Shaping a Minibinder for a Bacterial NifU Family Protein

How does a small protein cover a greasy patch while accommodating the charges around it? That is the problem at this site on a bacterial NifU family protein. Leucine, valine, methionine and proline offer nonpolar surface, but close by lie acidic side chains, an arginine and glutamines, which are costly to take out of water unless they find partners.

The target sequence is: MSASPTVLRAIDRALDRIREGLAPDGFELRVERVTDEGIVELVLQALPDACLDCLVPDQLLDAMLRQAIAPVYPALREVRLEKRLPEEGR

The starting binder, a helical protein of 92 residues, is: SPRERIREMAEEMERELTEMRPEMRHLAVDPFGMDREEFERWVDAVPARVERKAAQYEGEEPEEGLRKMEEFQRLYTKGMEFLMEVLRKEAQ

Co-folded model of the target and the binder:
Amino acid sequence: MSASPTVLRAIDRALDRIREGLAPDGFELRVERVTDEGIVELVLQALPDACLDCLVPDQLLDAMLRQAIAPVYPALREVRLEKRLPEEGR
Amino acid sequence: SPRERIREMAEEMERELTEMRPEMRHLAVDPFGMDREEFERWVDAVPARVERKAAQYEGEEPEEGLRKMEEFQRLYTKGMEFLMEVLRKEAQ
């Protein structure tokens, strides 16, 4: 089961500062799902010209995401981030 | 000129990173526990990206290139400020 649409929108807005910081490097960030168990599943989409080496390391990115989400979603237990790279060779 | 201003902005961004780096490293590596080699590899990649964006925007129509560089610098600065906020909170 999933969290309400109102909670989804609140989490999405809470990510705006991070989304803005990632955009210059060529990354898009979206909320894929929020489970009843407090798991927030995110997708980080790399655009074709993304600077992969410029992406903040995983530990730090996780801390940034948790600090942004926790104030609007106190039930947060875990952030799961799926990274999607552009197709090779195109 | 717009190109001269784009170059100046890149230099400002790289100087800002240089000034910020010692505190960022201290917080990221010691209290936060990030691997030092991983931190240094990431931070070393930033100047190359800044230079690549500046070169890209210098090659566009002058006023459009300047506008894009201004937006790039604005978002870069906000991102770095947020990152430092996160690191400082984790150190508390």

Every structure and outcome here is computed, and none rests on a binding measurement. Each step makes one or two substitutions in the binder and is compared with the parent, the best design up to that point.

Step 1. What happens with A45P/F82Y, which puts a proline in the binder's second helix and adds a hydroxyl to a ring in the third?

Result: The pair is predicted to be tolerated, with no gain, so the parent stays. Binder A45 rests against target D53, whereas proline finds no steady partner, and binder R49 stops packing against target D25. Tyrosine at 82 meets target R17, I18 and M64, just as phenylalanine does.

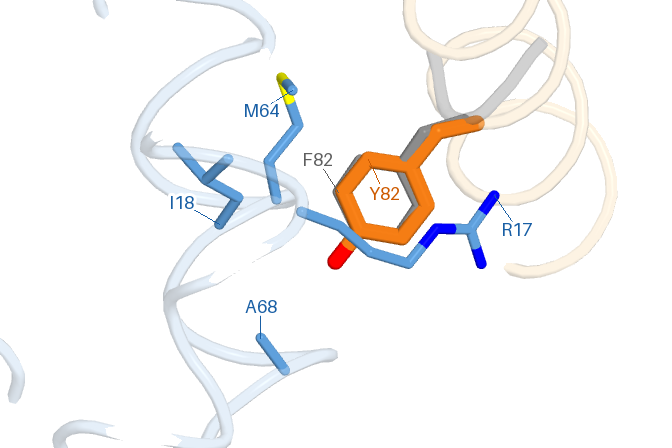
F82Y beside target R17, I18, M64 and A68, with the old side chain in gray, the new one in orange and the target's residues in blue. Dashes in these pictures mark polar contacts in a single prediction; a bond that most other predictions lack is treated as absent in the text.

Step 2. How does L87K, a change from leucine to lysine late in the third helix, fare?

Result: It is predicted to be severely damaging and is dropped. Binder L87 lies against target L60, and with lysine the binder cannot be placed reliably. A likely reason is the cost of bringing a charge against a nonpolar side chain.

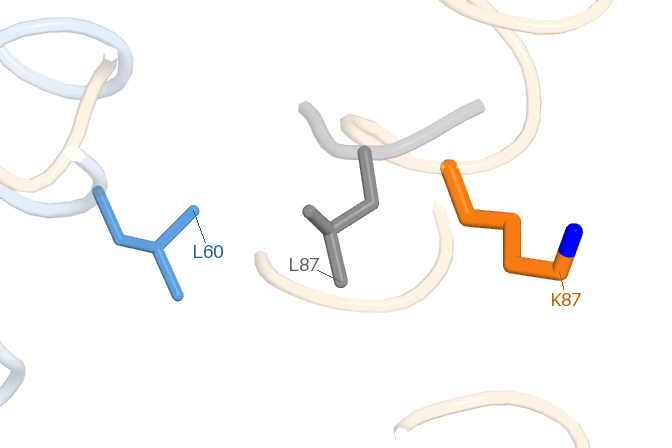
L87K near target L60, with the variant superimposed on the parent's pose.

Step 3. What follows when K53D/K89Q replaces two lysines, one in the second helix and one in the third?

Result: The predicted effect is strongly negative, and the parent stands. Binder K53 only grazes target P24, while K89 leans on target Q67; the variant has no dependable bound arrangement. Making the binder more negative may suit this acidic site poorly, but neither substitution can be blamed alone.

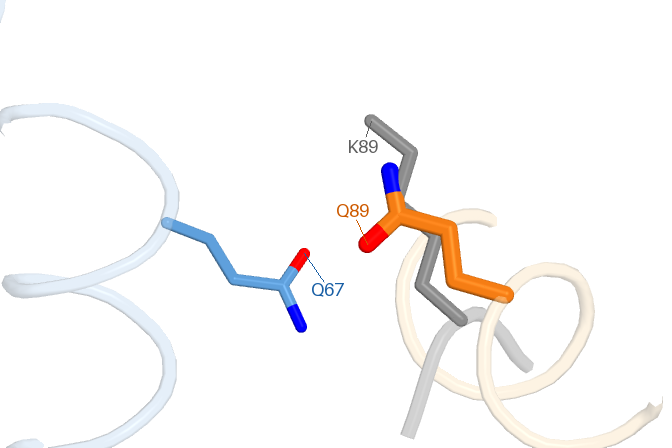
K89Q near target Q67, with the variant overlaid on the parent's pose.

Step 4. What about R49Q/Y76E, which removes a positive charge from the second helix and adds a negative one to the third?

Result: The pair is predicted to strengthen binding and becomes the parent. Binder R49 forms a salt bridge with target D25; glutamine makes a hydrogen bond there instead and still lies against target C51 and C54. Binder Y76 has no steady contact, but E76 reaches target P24, although it also brings a like charge near D25. Binder L87 loses touch with target L60. The new contacts may outweigh these costs, though the credit cannot be divided.

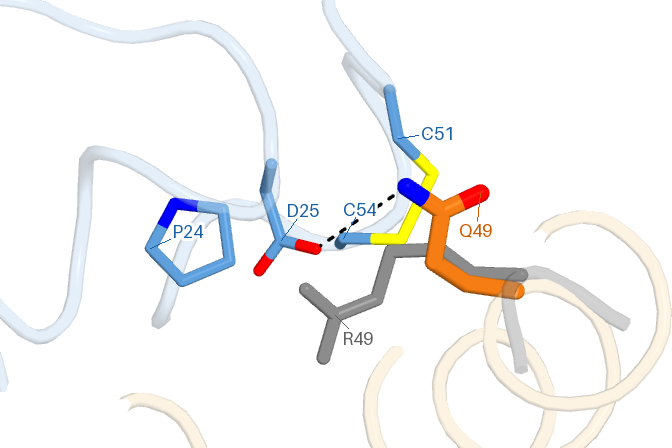
R49Q among target P24, D25, C51 and C54.

Step 5. What do two new tyrosines, V43Y/F82Y, do in the second and third helices?

Result: The predicted effect is positive, and both are carried forward. The contacts do not explain why. Binder position 43 has no lasting contact with the target before or after, and position 82 keeps target R17, I18 and M64. F82Y brings no gain alongside A45P, so its companion seems to matter.

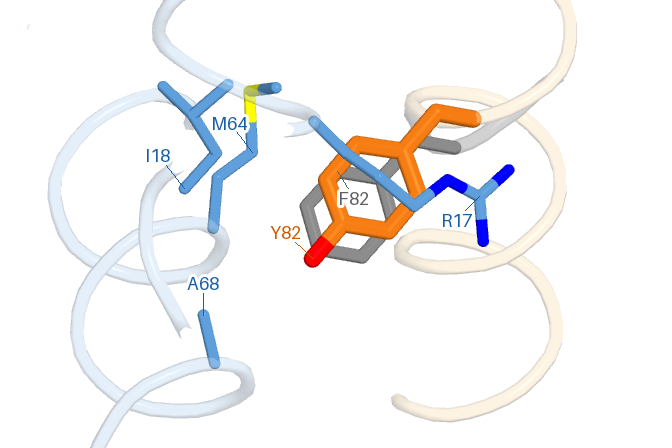
F82Y with target R17, I18, M64 and A68.

Step 6. How does the first helix respond to F32I, which trades a ring for a branched side chain?

Result: Binding is predicted to weaken sharply, so F32 stays. The binder's phenylalanine spreads across target Q59, L60 and A63. Isoleucine keeps the backbone hydrogen bond to Q59 but none of that packing. Elsewhere, binder W42 gains target L60, while binder A45 and E76 lose target C54 and P24, respectively. Being nonpolar is apparently not enough at position 32.

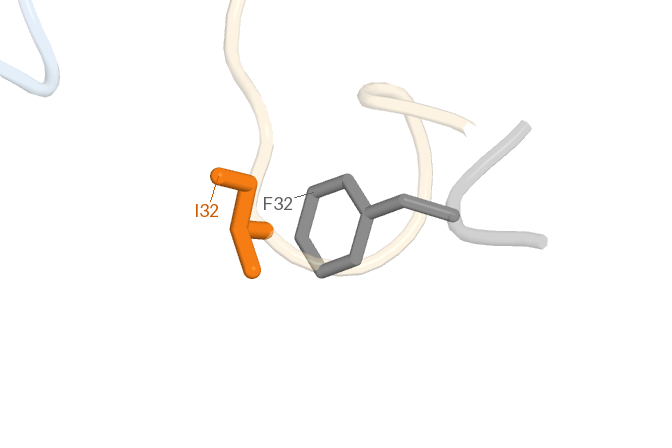
F32I, with the parent overlaid on the variant's pose and no target residue near enough to draw.

Step 7. What comes of E76Q/Y82F, which takes a charge and a hydroxyl off the third helix?

Result: The predicted effect is neutral, and the parent keeps E76 and Y82. Glutamine removes the like charge near target D25 but also gives up target P24, changes that may cancel. Binder position 82 touches the same target residues with either ring.

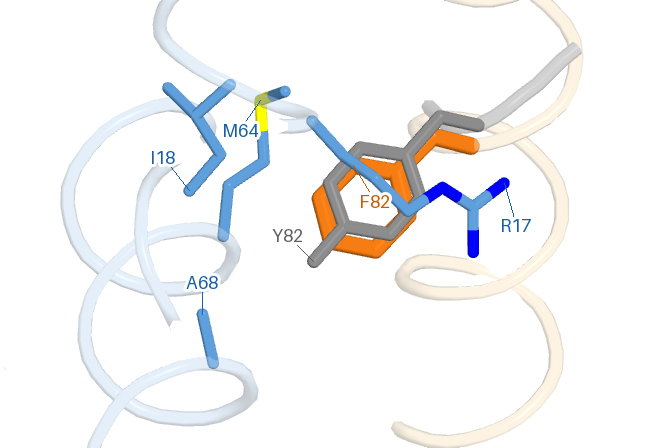
Y82F next to target R17, I18, M64 and A68.

Step 8. L83I merely moves a methyl branch on a side chain in the third helix. What does that do?

Result: It is predicted to be advantageous, and I83 enters the parent. Leucine touches target M64, while isoleucine touches both M64 and V56. A side chain that branches next to the backbone may fit this nonpolar patch better.

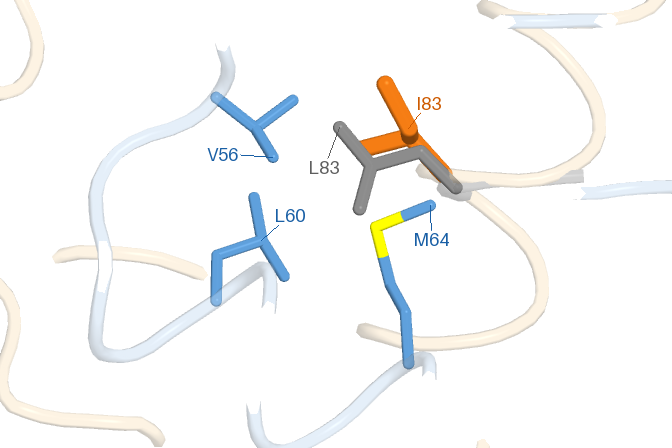
L83I facing target V56, L60 and M64.

Step 9. How does leucine serve in the first helix, as F32L?

Result: The predicted effect is strongly negative, and the parent is unchanged. Where binder F32 covers target Q59, L60 and A63, leucine yields no trustworthy complex. Taken with the isoleucine result, this suggests that the surface calls for the reach and flat face of a ring.

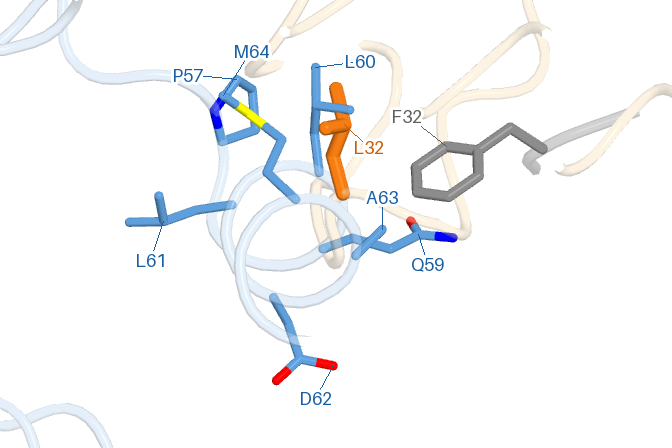
F32L superimposed on the parent's pose, amid target residues including P57, Q59, L60 and A63.

Step 10. What is the effect of F72I, in the third helix?

Result: It is predicted to weaken binding greatly and is set aside. Binder F72 sits on target P24, and the isoleucine variant cannot be positioned with confidence. Aromatic faces stack well against proline rings, which may be what isoleucine fails to reproduce.

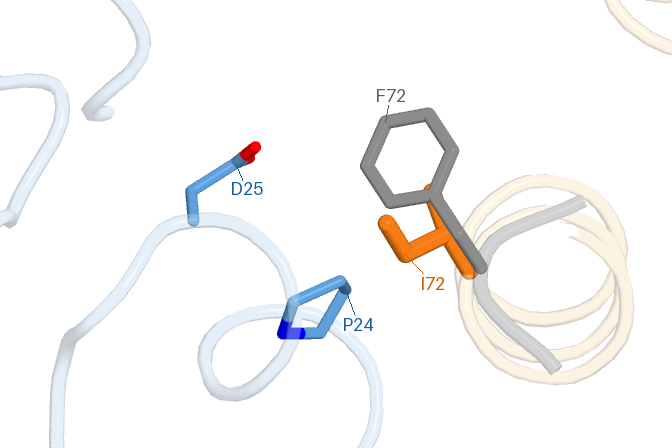
F72I by target P24 and D25, with the variant placed in the parent's pose.

Step 11. What happens when L87Y brings a ring to the end of the third helix?

Result: The substitution is predicted to be damaging, so L87 remains. Tyrosine touches target L60, as leucine does in this parent, and binder I83 now reaches L60 too. However, binder F32 loses its hydrogen bond and packing with target Q59, and binder M34 loses L60. The larger side chain seems to keep its own contact at its neighbors' expense.

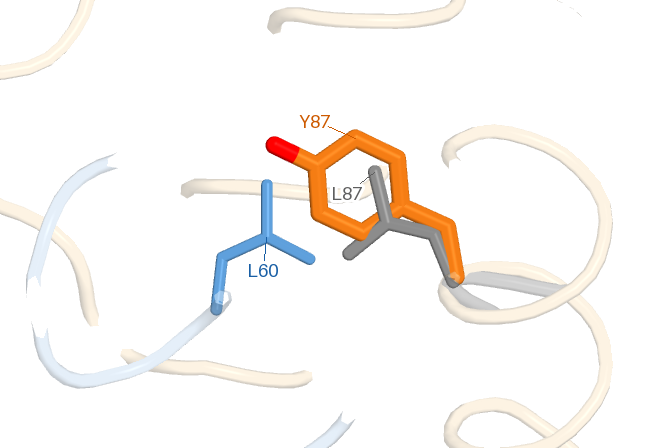
L87Y alongside target L60.

Step 12. How does W42N/F72N fare, with asparagines in the second and third helices?

Result: A large negative effect is predicted, and neither is kept. Binder W42 lies over target C54, V56 and P57 and donates a hydrogen bond to the C54 backbone, while binder F72 covers target P24. No reliable complex emerges for the variant. Small polar side chains probably cannot replace so much surface, although the share due to W42N is unknown.

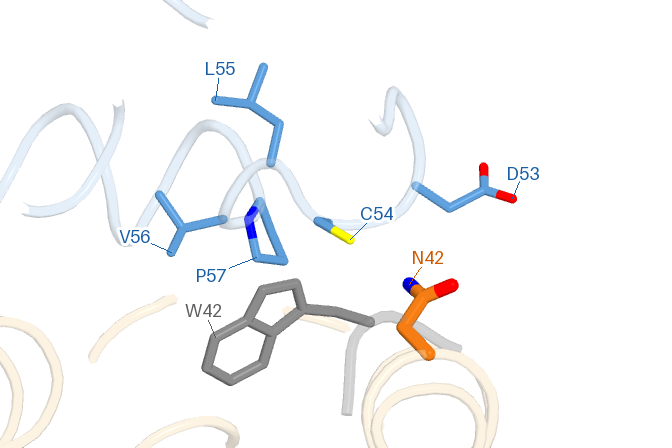
W42N overlaid on the parent's pose, beside target D53 through P57.

Step 13. What if G33Q adds a side chain in the loop after the first helix?

Result: It is predicted to be highly damaging, and glycine stays. Binder G33 just brushes target Q59; glutamine holds no steady contact, and the binder shifts on the target. Glycine may permit a backbone turn or a close approach that seats the neighboring F32 and M34.

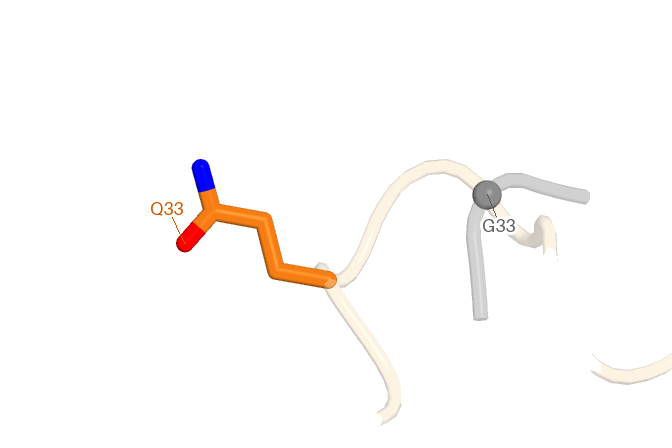
G33Q, with the parent superimposed on the variant's pose and no target residue within drawing range.

Step 14. What does shortening a third-helix side chain by one carbon, I83V, do?

Result: Valine is predicted to be tolerated, though I83 stays in the parent. It keeps target M64 and exchanges V56 for L60, while binder Q49 regains a hydrogen bond to target D25 that this parent lacks. The V56 contact thus looks replaceable, and the early branch shared by valine and isoleucine may matter more.

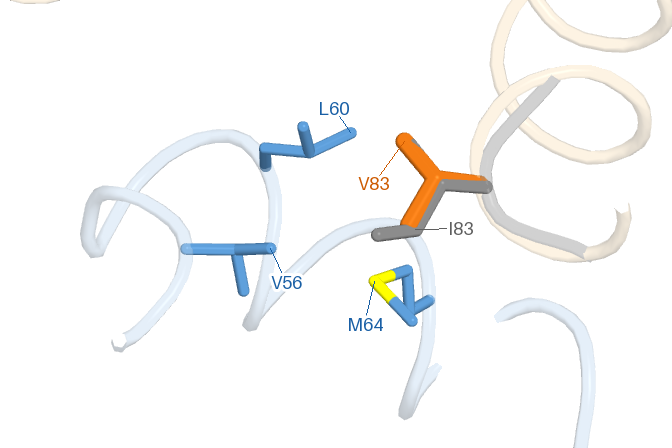
I83V with target V56, L60 and M64.

Step 15. How does E38F/Y82W, which adds aromatic bulk to the second and third helices, turn out?

Result: Predicted binding weakens greatly, and the parent stands. Binder E38 rests on target P57, and Y82 on target R17, I18 and M64, but the variant finds no convincing placement. Either larger ring could crowd the interface.

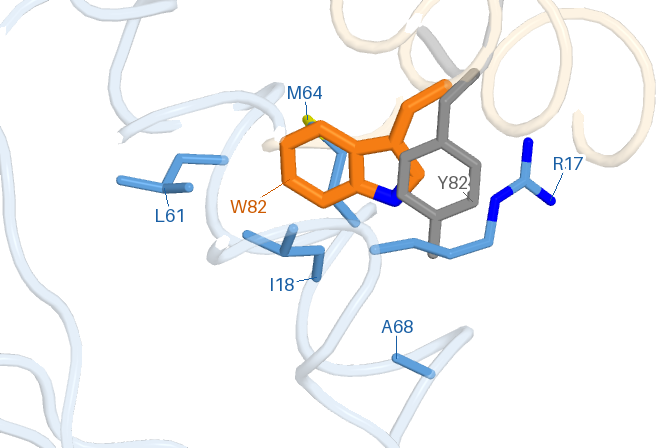
Y82W set in the parent's pose, near target R17, I18, L61, M64 and A68.

Step 16. What follows from two glycines in the third helix, F72G/E85G?

Result: The pair is predicted to be very damaging and is discarded. It removes both the ring on target P24 and the salt bridge from binder E85 to target R17, and the bound position becomes uncertain. Glycines may also loosen the helix itself.

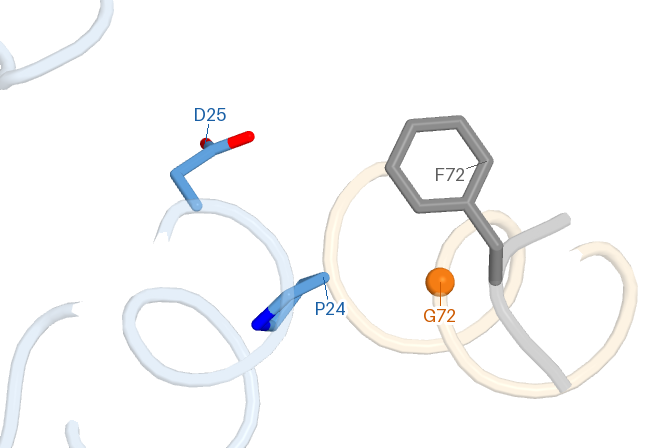
F72G near target P24 and D25, with the variant superimposed on the parent's pose.

Step 17. What about E38R/E85Y, which replaces glutamates in the second and third helices?

Result: The predicted effect is strongly negative, so both glutamates stay. Binder R38 leaves target P57, packs against D53 and forms hydrogen bonds to the backbone of L52 and L55. Binder R41 gains a salt bridge with target D53, and Q49 a hydrogen bond to target D25. Yet Y85 loses the bridge to target R17, and in the shifted complex binder F32 leaves target L60 and A63, while binder M34 also leaves L60. The new polar contacts apparently cannot repay these losses.

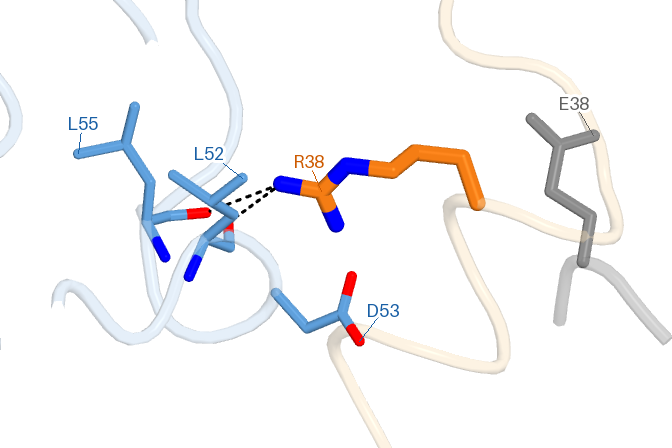
E38R by target L52, D53 and L55, with the parent overlaid on the variant's pose.

Step 18. What does R74K, one positive side chain for another in the third helix, change?

Result: The predicted effect is neutral, and R74 is retained. Neither side chain holds on to the target and the charge is conserved, which probably explains the indifference.

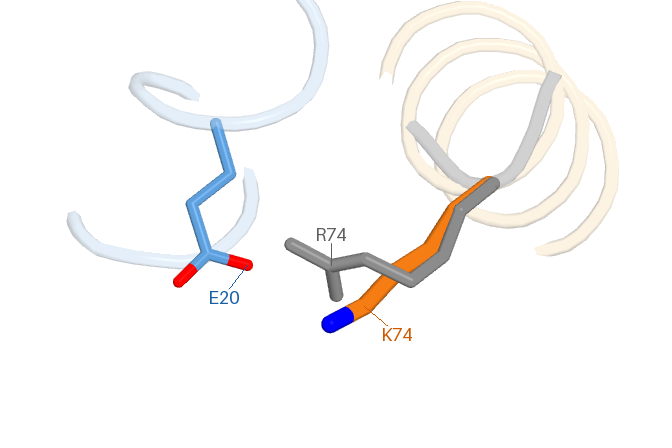
R74K with target E20.

Step 19. How does the third helix take F72Y/V86F, an added hydroxyl and an added ring?

Result: The pair is predicted to be tolerated but does not displace the parent. Binder Y72 still covers target P24, consistent with a preference for a ring there. Binder F86 keeps valine's contacts with target A63, M64 and Q67 and adds L60, but loses the backbone hydrogen bond to Q67. Binder K89 and E90 stop packing against target Q67 and A63, respectively, so gains and losses may balance.

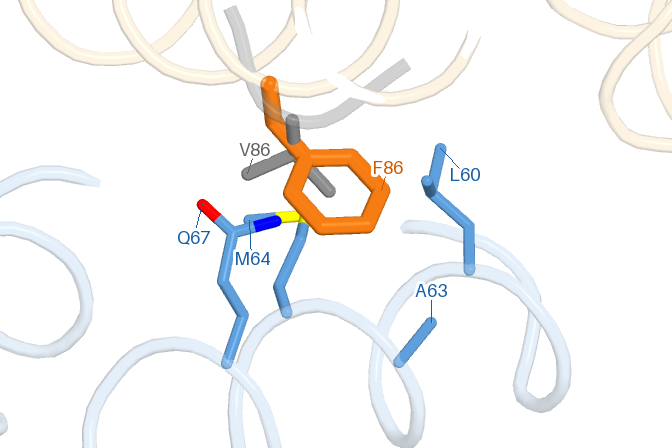
V86F against target L60, A63, M64 and Q67.

The best design overall is the parent from step 8, carrying V43Y/R49Q/Y76E/F82Y/L83I. It is predicted to be far better than the start, and its interface is modelled with confidence.

Its sequence is: SPRERIREMAEEMERELTEMRPEMRHLAVDPFGMDREEFERWYDAVPAQVERKAAQYEGEEPEEGLRKMEEFQRLETKGMEYIMEVLRKEAQ

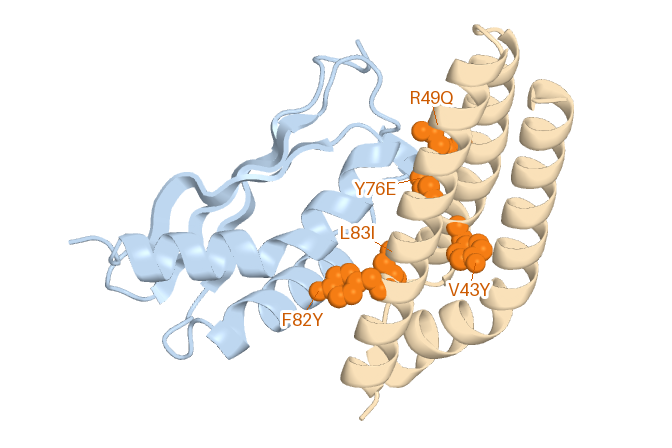
The whole final complex, with the target in pale blue, the binder in pale orange and the side chains that differ from the start as orange spheres.

What, then, does this target want from a binder? The predictions favor aromatic rings at separate points: phenylalanine at binder position 32, over target Q59, L60 and A63, and phenylalanine or tyrosine at 72, on target P24. Binder W42, over target C54, V56 and P57, looks like another anchor, though it is never changed alone. Between them, the predictions favor isoleucine or valine at 83 against target M64, leucine at 87 against target L60, and tyrosine or phenylalanine at 82, with glycine kept at 33 in the loop.

Around that core, the favored design pairs binder Q49 with E76 near target D25, keeps binder E38 on target P57, and retains salt bridges from binder K78 and E85 to target E20 and R17, though none of these is tested singly. The predictions argue against aliphatic replacements for the rings at 32 and 72, against lysine or a bulky ring at 87, and against new polar contacts that come with pulling the binder off the nonpolar patch around target L60.